Scientist: The target is a peptidase inhibitor family I36 protein from Catellatospora.

Target sequence: MRLLHKGLLATGAMVAALLASPVAAQATGTPVCPSSDGTGCLYAWTWYNNEGYQCSWFNSDGNWGDDCPEGLSGGFRNQASSLENQSSHGNYARLYFHPSYTGAWACVGPGEYWNDLSVKRFNRGSGRDGYNYVIDNEIAGFKWSTSCG

Starting binder: MSKEEFYHALKEALKNLPQEKRIELYRAARDPENAAKLAPYLKELEEKGLLSKNPEEIYERMKKIIQ

The two are predicted to dock like this:
Amino acid sequence: MRLLHKGLLATGAMVAALLASPVAAQATGTPVCPSSDGTGCLYAWTWYNNEGYQCSWFNSDGNWGDDCPEGLSGGFRNQASSLENQSSHGNYARLYFHPSYTGAWACVGPGEYWNDLSVKRFNRGSGRDGYNYVIDNEIAGFKWSTSCG
Amino acid sequence: MSKEEFYHALKEALKNLPQEKRIELYRAARDPENAAKLAPYLKELEEKGLLSKNPEEIYERMKKIIQ
Repeated sequence: MRLLHKGLLATGAMVAALLASPVAAQATGTPVCPSSDGTGCLYAWTWYNNEGYQCSWFNSDGNWGDDCPEGLSGGFRNQASSLENQSSHGNYARLYFHPSYTGAWACVGPGEYWNDLSVKRFNRGSGRDGYNYVIDNEIAGFKWSTSCG
Repeated sequence: MSKEEFYHALKEALKNLPQEKRIELYRAARDPENAAKLAPYLKELEEKGLLSKNPEEIYERMKKIIQ
């Protein structure tokens, strides 16, 4: 499946990306950024520097364990190694160590690209599980927020 | 093995190790020479259903492969 951040690979016919099904993305449950220019979403990749499998979220999602993409069994929980906050409304993406917006968190500012999560830590939520853990491969979900609180 | 499949297999093989050991090998695998040496081993583990079966043994073997 091709996505906007994969450049030329995103040019395949939408029907082809749904090769086994003529009515595709909504039946799969896979998160897809619905905006026509790819803005307003959080993007994440399973490798550094936006390589590997890609997933994107328009809405807050507290449980990445059942999310995209079709080639990645077990979902995107604990799989992200790079990410980019493409919020069009100035929102932070709060990254959480545990599902359901629990555990320690970290904030990606609007427009920020974090190419290497191995140098980032859950630096918010002192006293919560995961506080000061390195973020790489540890994100369970995220929430949009107007502050990093 | 595609890049995506390699990254996923590497992560599956090491997921039950302490974080510092996981990151050590993830960073080493950024070097294409190391990735090339590790790929056949990971493919073998995947084919045998052993990717996550003995994480400390897998870690030590990977260290030797890229040594």

Colleague: Every structure and binding outcome here is a computed prediction, with nothing measured experimentally.

Scientist: True or false: relative to the starting binder, Y26A would favor binding.

Colleague: False; it is predicted to disfavor binding. Y26, on the binder's second helix, rests against the target's W47 and Y48. Alanine removes the ring, probably leaving too little surface to meet them, and the binder has no reliable placement. The starting design remains the incumbent, our best so far.

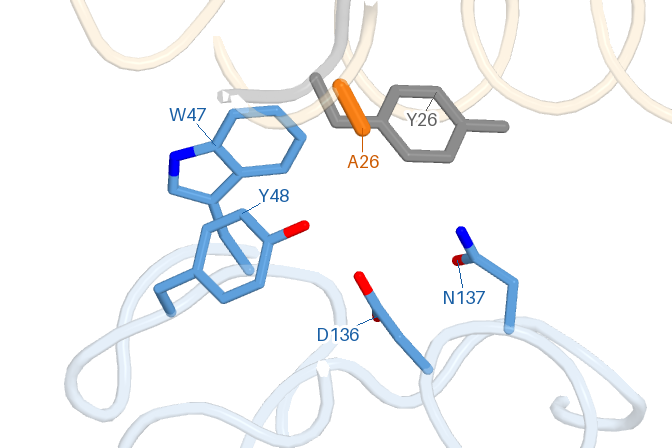
Y26A beside target W47 and Y48, with the old side chain gray, the new one orange and target residues blue. Throughout, dashed lines are the polar contacts of just the one model drawn; the discussion ignores those that don't recur across predictions.

Scientist: Should I expect E4D+E12V to leave binding intact, or alter it?

Colleague: Expect it to alter, for the worse. On the first helix, E4 lies against target G52 and Y53, while E12 has no lasting contact. The variant's pose is uncertain, and neither change can be blamed separately.

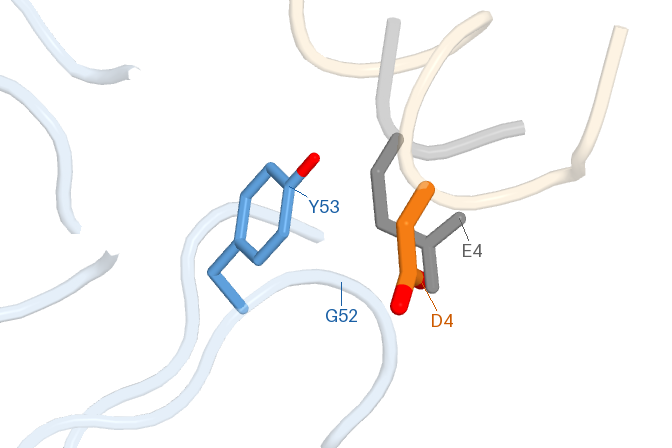
E4D beside target G52 and Y53.

Scientist: Is Q19E+L45A worth synthesizing if my goal is tighter binding?

Colleague: No, predicted binding is far worse. Second-helix Q19 touches target V134 and hydrogen bonds to its backbone and to target E138. Glutamate would put one negative charge beside another, which may explain why no convincing pose emerges. L45 has no steady target contact, but trimming it could also unsettle the third helix.

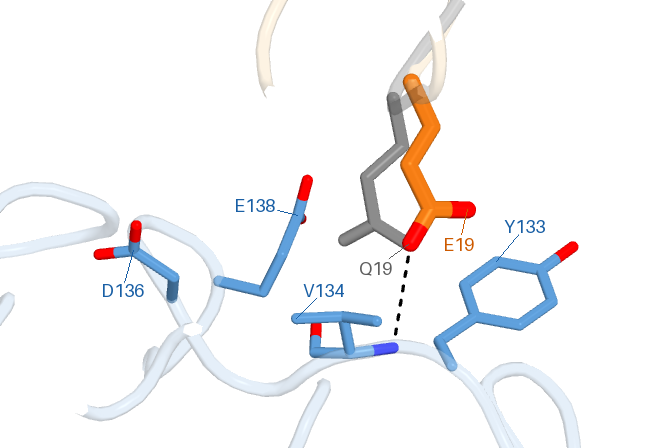
Q19E near target V134, D136 and E138.

Scientist: Rank R22H+R27T against the incumbent: which binds more strongly?

Colleague: The incumbent, by a wide predicted margin. On the second helix, R22 forms a salt bridge with target E138, and R27 hydrogen bonds to the backbone and side chain of target S118. The variant cannot be placed reliably; its shorter, largely uncharged replacements probably fall short of those partners.

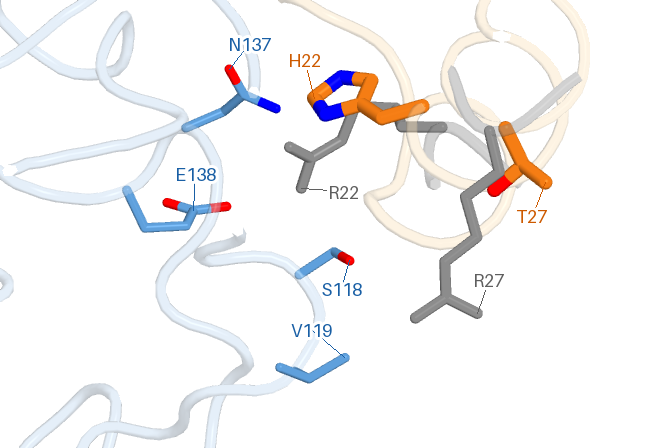
R22H+R27T with target S118 and E138.

Scientist: True or false: K11D would favor binding.

Colleague: False; it is predicted to disfavor binding heavily. From the first helix, K11 hydrogen bonds to the target's T46 and Q79 backbones and to S81 and N137, while resting against W47 and N137. Aspartate is shorter and cannot donate those bonds, a likely reason no dependable pose remains.

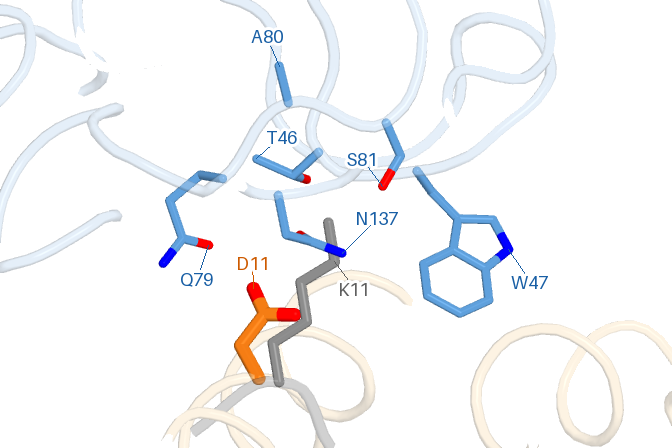
K11D, overlaid on the earlier pose, among target T46, Q79, S81 and N137.

Scientist: Should I expect L10K+R30K to leave binding intact?

Colleague: No, expect it to become much worse. First-helix L10 touches target W47, and second-helix R30 lies against target Y48 while forming a salt bridge with D116. The variant has no clear pose. A charge in place of leucine may be costly, as may losing arginine's flat tip, but this round cannot separate them.

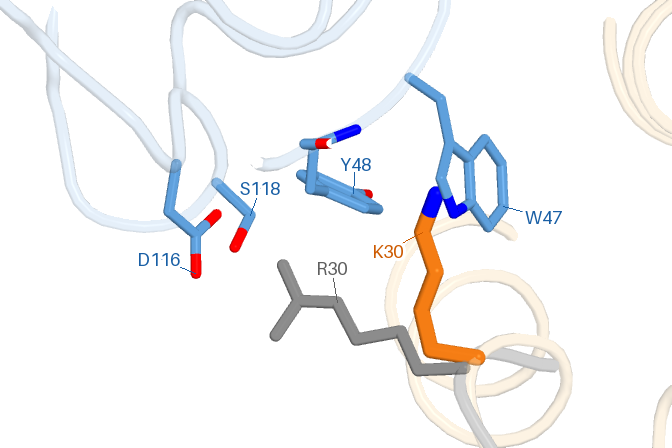
R30K, overlaid on the earlier pose, near target Y48 and D116.

Scientist: Is E4A+Y7H worth making for tighter binding?

Colleague: Probably not; predicted binding looks about the same. Alanine keeps E4's contacts with target G52 and Y53. On the same helix, Y7 touches target W47 and G52 and hydrogen bonds to E51. Histidine keeps only W47 but adds a hydrogen bond to it, possibly compensating. Neither change is carried forward.

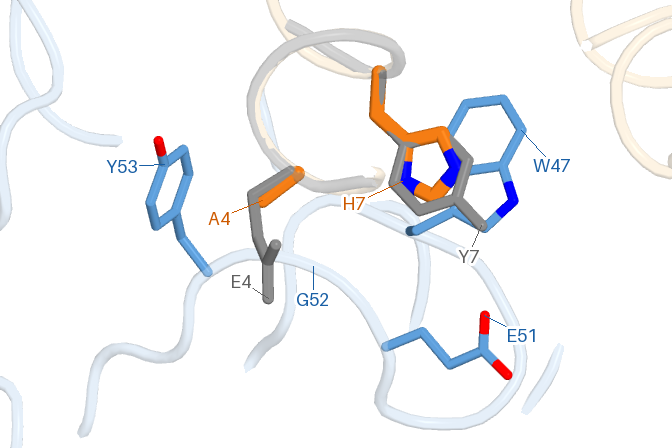
E4A+Y7H with target W47, E51, G52 and Y53.

Scientist: Which binds more strongly, R30V or the incumbent?

Colleague: The incumbent, according to the prediction. Valine sits against target W47 and Y48 but gives up the salt bridge to target D116. The binder's R27 takes over that partner, apparently without making up the loss.

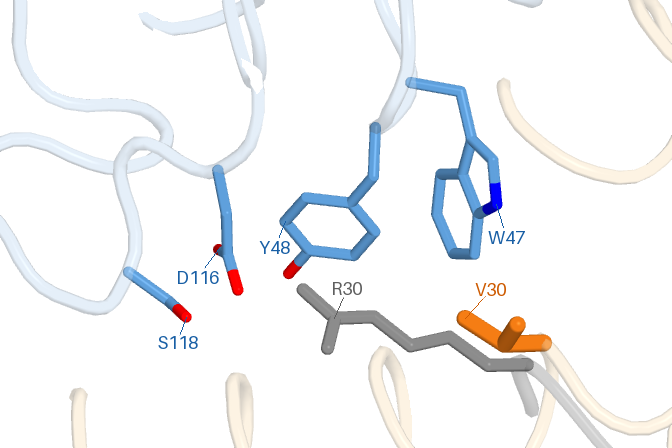
R30V beside target W47, Y48 and D116.

Scientist: True or false: E4Q+Y26L would favor binding.

Colleague: True, in the prediction, and this becomes the incumbent. Q4 still meets target G52 and Y53, while L26 keeps target W47 and lets go of Y48. Elsewhere, binder R30 gains a hydrogen bond to target S118, and binder A29 loses touch with W47. Leucine may supply nonpolar bulk that alanine lacks, but either change could account for the gain.

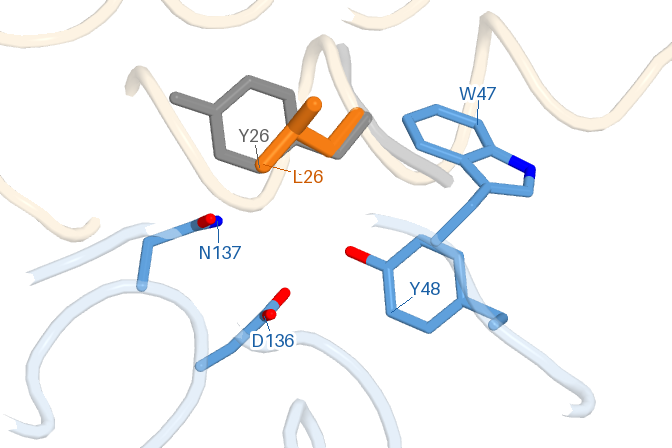
Y26L beside target W47 and Y48.

Scientist: On that background, should I expect R30N to preserve binding or alter it?

Colleague: Expect a large turn for the worse. Asparagine trades arginine's contacts with target Y48, D116 and S118 for a hydrogen bond to W47. The binder shifts, its K3 pairing with target E51 and its A29 returning to W47, but these gains seem insufficient.

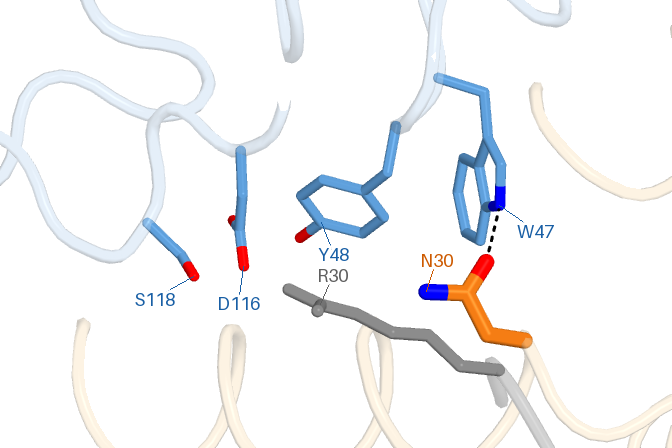
R30N among target W47, Y48, D116 and S118.

Scientist: Is Y7F+H8N worth synthesizing?

Colleague: No, it is predicted to bind worse. Phenylalanine still touches target W47 and G52 but lacks the hydroxyl that bonds to E51. Next door, H8 rests on target L72, whereas asparagine meets target Y53, and the binder moves. Either lost contact could matter.

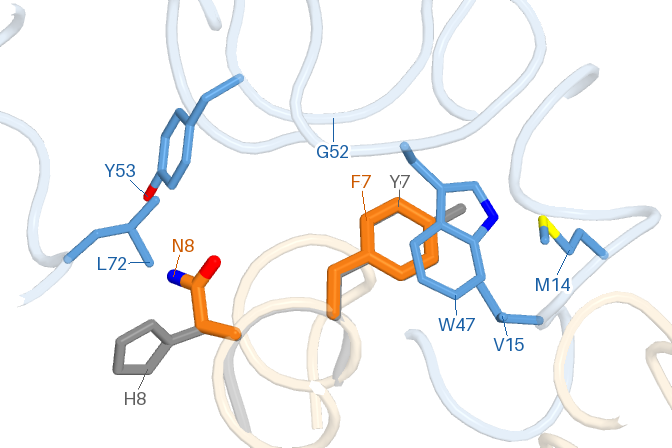
Y7F+H8N near target W47, Y53 and L72, with the old binder overlaid on the new pose.

Scientist: How does Q19P rank against the incumbent?

Colleague: The incumbent is predicted to bind far more strongly. Proline has no amide side chain to reproduce the hydrogen bonds to target V134 and E138, and it may also constrain the second helix awkwardly. No trustworthy pose emerges.

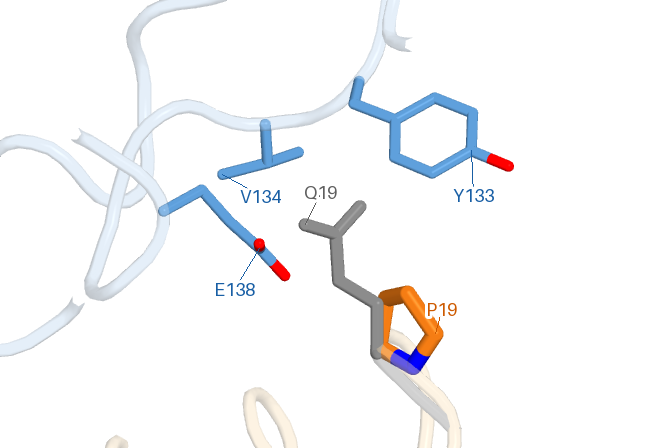
Q19P, overlaid on the earlier pose, beside target Y133, V134 and E138.

Scientist: True or false: Q19K would favor binding.

Colleague: False; modelled binding falls sharply. Lysine might seem a natural partner for target E138, yet the binder's placement becomes uncertain. I infer that this site needs glutamine's particular shape, which engages the target's V134 backbone and E138 together, more than a complementary charge.

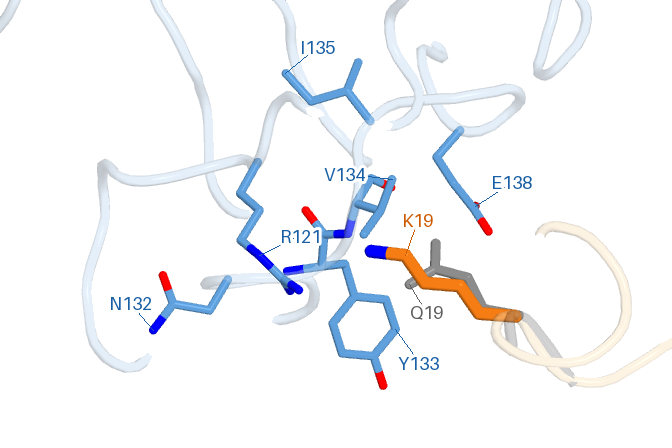
Q19K, overlaid on the earlier pose, near target R121, V134 and E138.

Scientist: Should I expect R30F to leave binding intact?

Colleague: No, expect it to be far weaker. A ring could in principle lie against target Y48, but it cannot replace arginine's salt bridge to D116 or hydrogen bond to S118. The variant finds no clear pose, which again suggests those polar contacts matter.

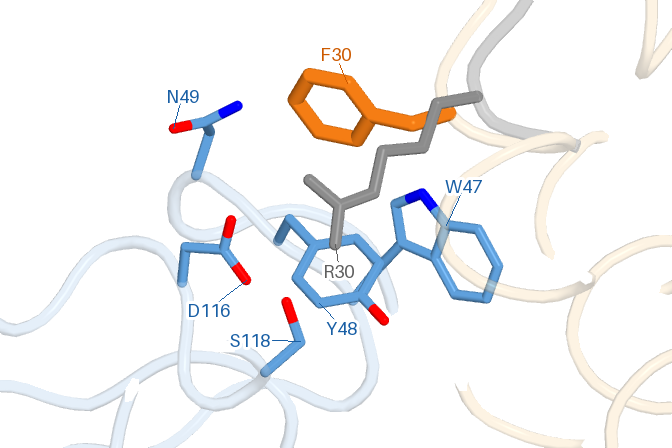
R30F near target Y48, D116 and S118.

Scientist: Is Q4N worth synthesizing for tighter binding?

Colleague: Yes, likely worth it; predicted binding improves, making it the new incumbent. Asparagine keeps the neutral amide on a side chain one carbon shorter. It touches target G52 and Y53 just as glutamine does, so those contacts do not explain the gain.

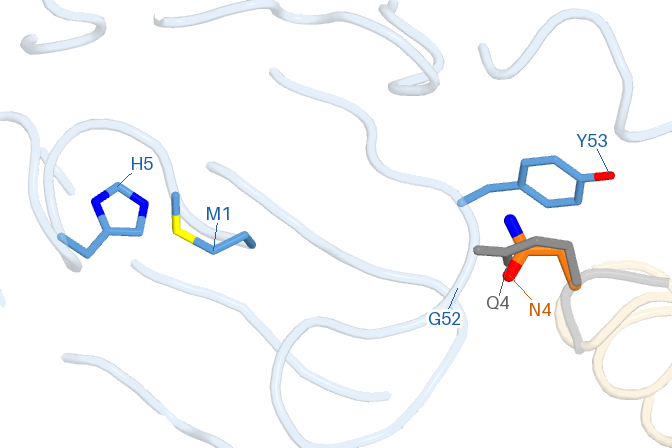
Q4N beside target G52 and Y53.

Scientist: Rank L10Y+K11Q against that incumbent.

Colleague: The incumbent is far ahead in predicted binding. Tyrosine may crowd target W47 where leucine fits. Glutamine lacks lysine's charge and reach, and probably cannot serve target T46, Q79, S81 and N137 at once. With the pose unresolved, each change's share is unknown.

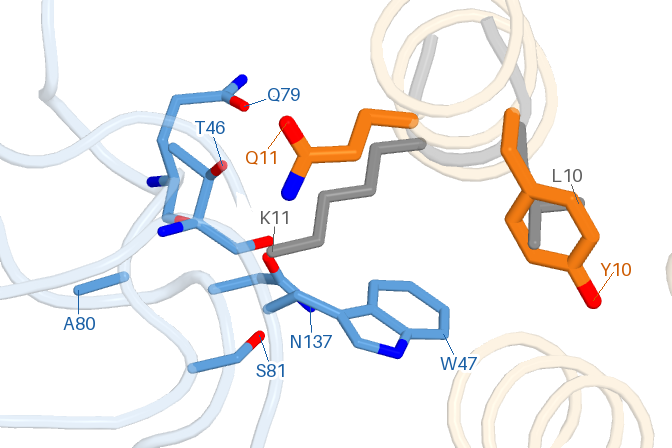
L10Y+K11Q, overlaid on the earlier pose, near target W47, Q79, S81 and N137.

Scientist: True or false: Y7H+L26Y would favor binding.

Colleague: False; it is predicted to disfavor binding greatly. H7 again hydrogen bonds to target W47 while losing E51 and G52, and the restored Y26 touches target Y48 instead of W47. The same pair is tolerated in the E4A+Y7H round, so the surrounding sequence seems to matter.

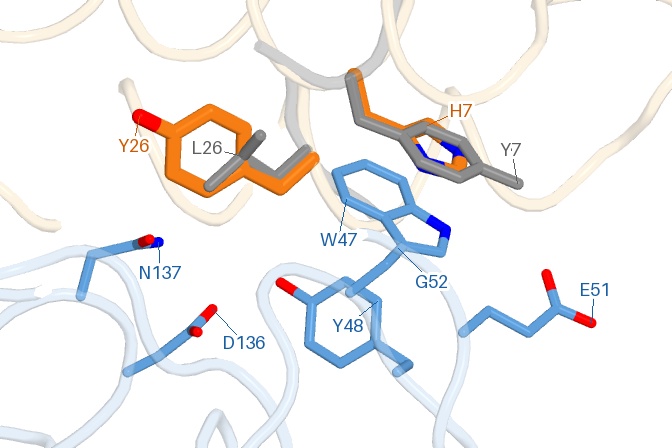
Y7H+L26Y with target W47, Y48, E51 and G52.

Scientist: Should I expect L10F+R22K to preserve binding or alter it?

Colleague: Expect it to worsen considerably. F10 still touches target W47, and K22 keeps the salt bridge to target E138, so the contacts offer no explanation. A bulkier ring or a different bridge geometry could be responsible.

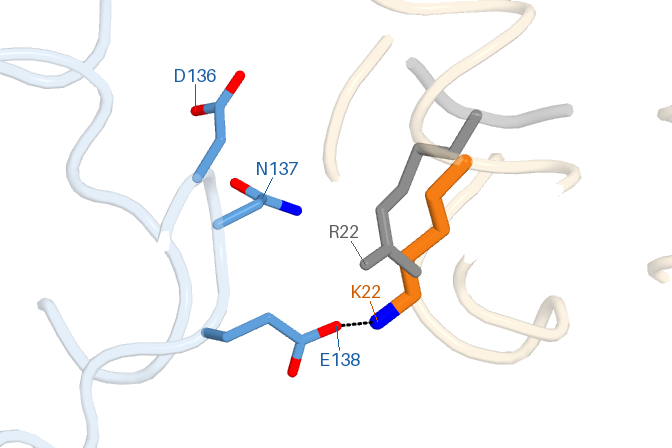
R22K near target D136, N137 and E138.

Scientist: Which design comes out best overall?

Colleague: The one carrying E4N+Y26L, reached through E4Q+Y26L and then Q4N. It is predicted to bind far better than the start, with a confidently modelled interface that includes a salt bridge from binder K3 to target E51.

Its sequence is: MSKNEFYHALKEALKNLPQEKRIELLRAARDPENAAKLAPYLKELEEKGLLSKNPEEIYERMKKIIQ

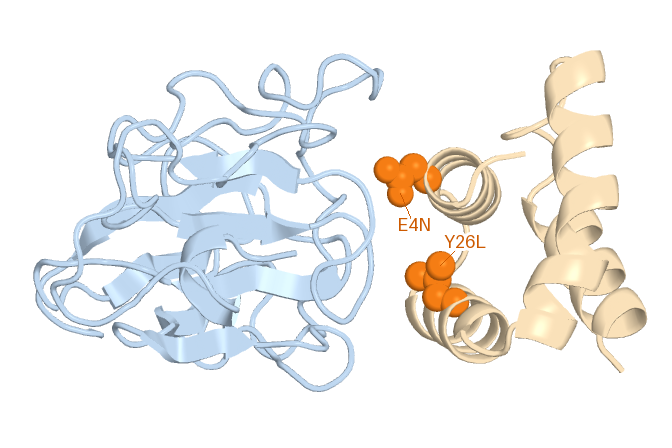
The final complex, with the target pale blue, the binder pale orange and the E4N+Y26L side chains as orange spheres.

Scientist: So what does this target want from a binder?

Colleague: The predictions favor two helices that surround target W47 with binder Y7, L10, K11 and L26, supported by specific polar contacts. Single changes give the clearest evidence: lysine at 11 for the pocket of hydrogen bond acceptors, glutamine at 19 for target V134 and E138, and arginine at 30 for target Y48, D116 and S118. At position 4, asparagine's small neutral amide does best. Keeping Y7, H8, L10, R22 and R27, and choosing leucine at 26, also looks favorable, though that rests on paired changes.

They disfavor an acid at 11, proline or lysine at 19, alanine at 26 and uncharged replacements at 30. Even conservative swaps that keep the same partners can lower predicted binding.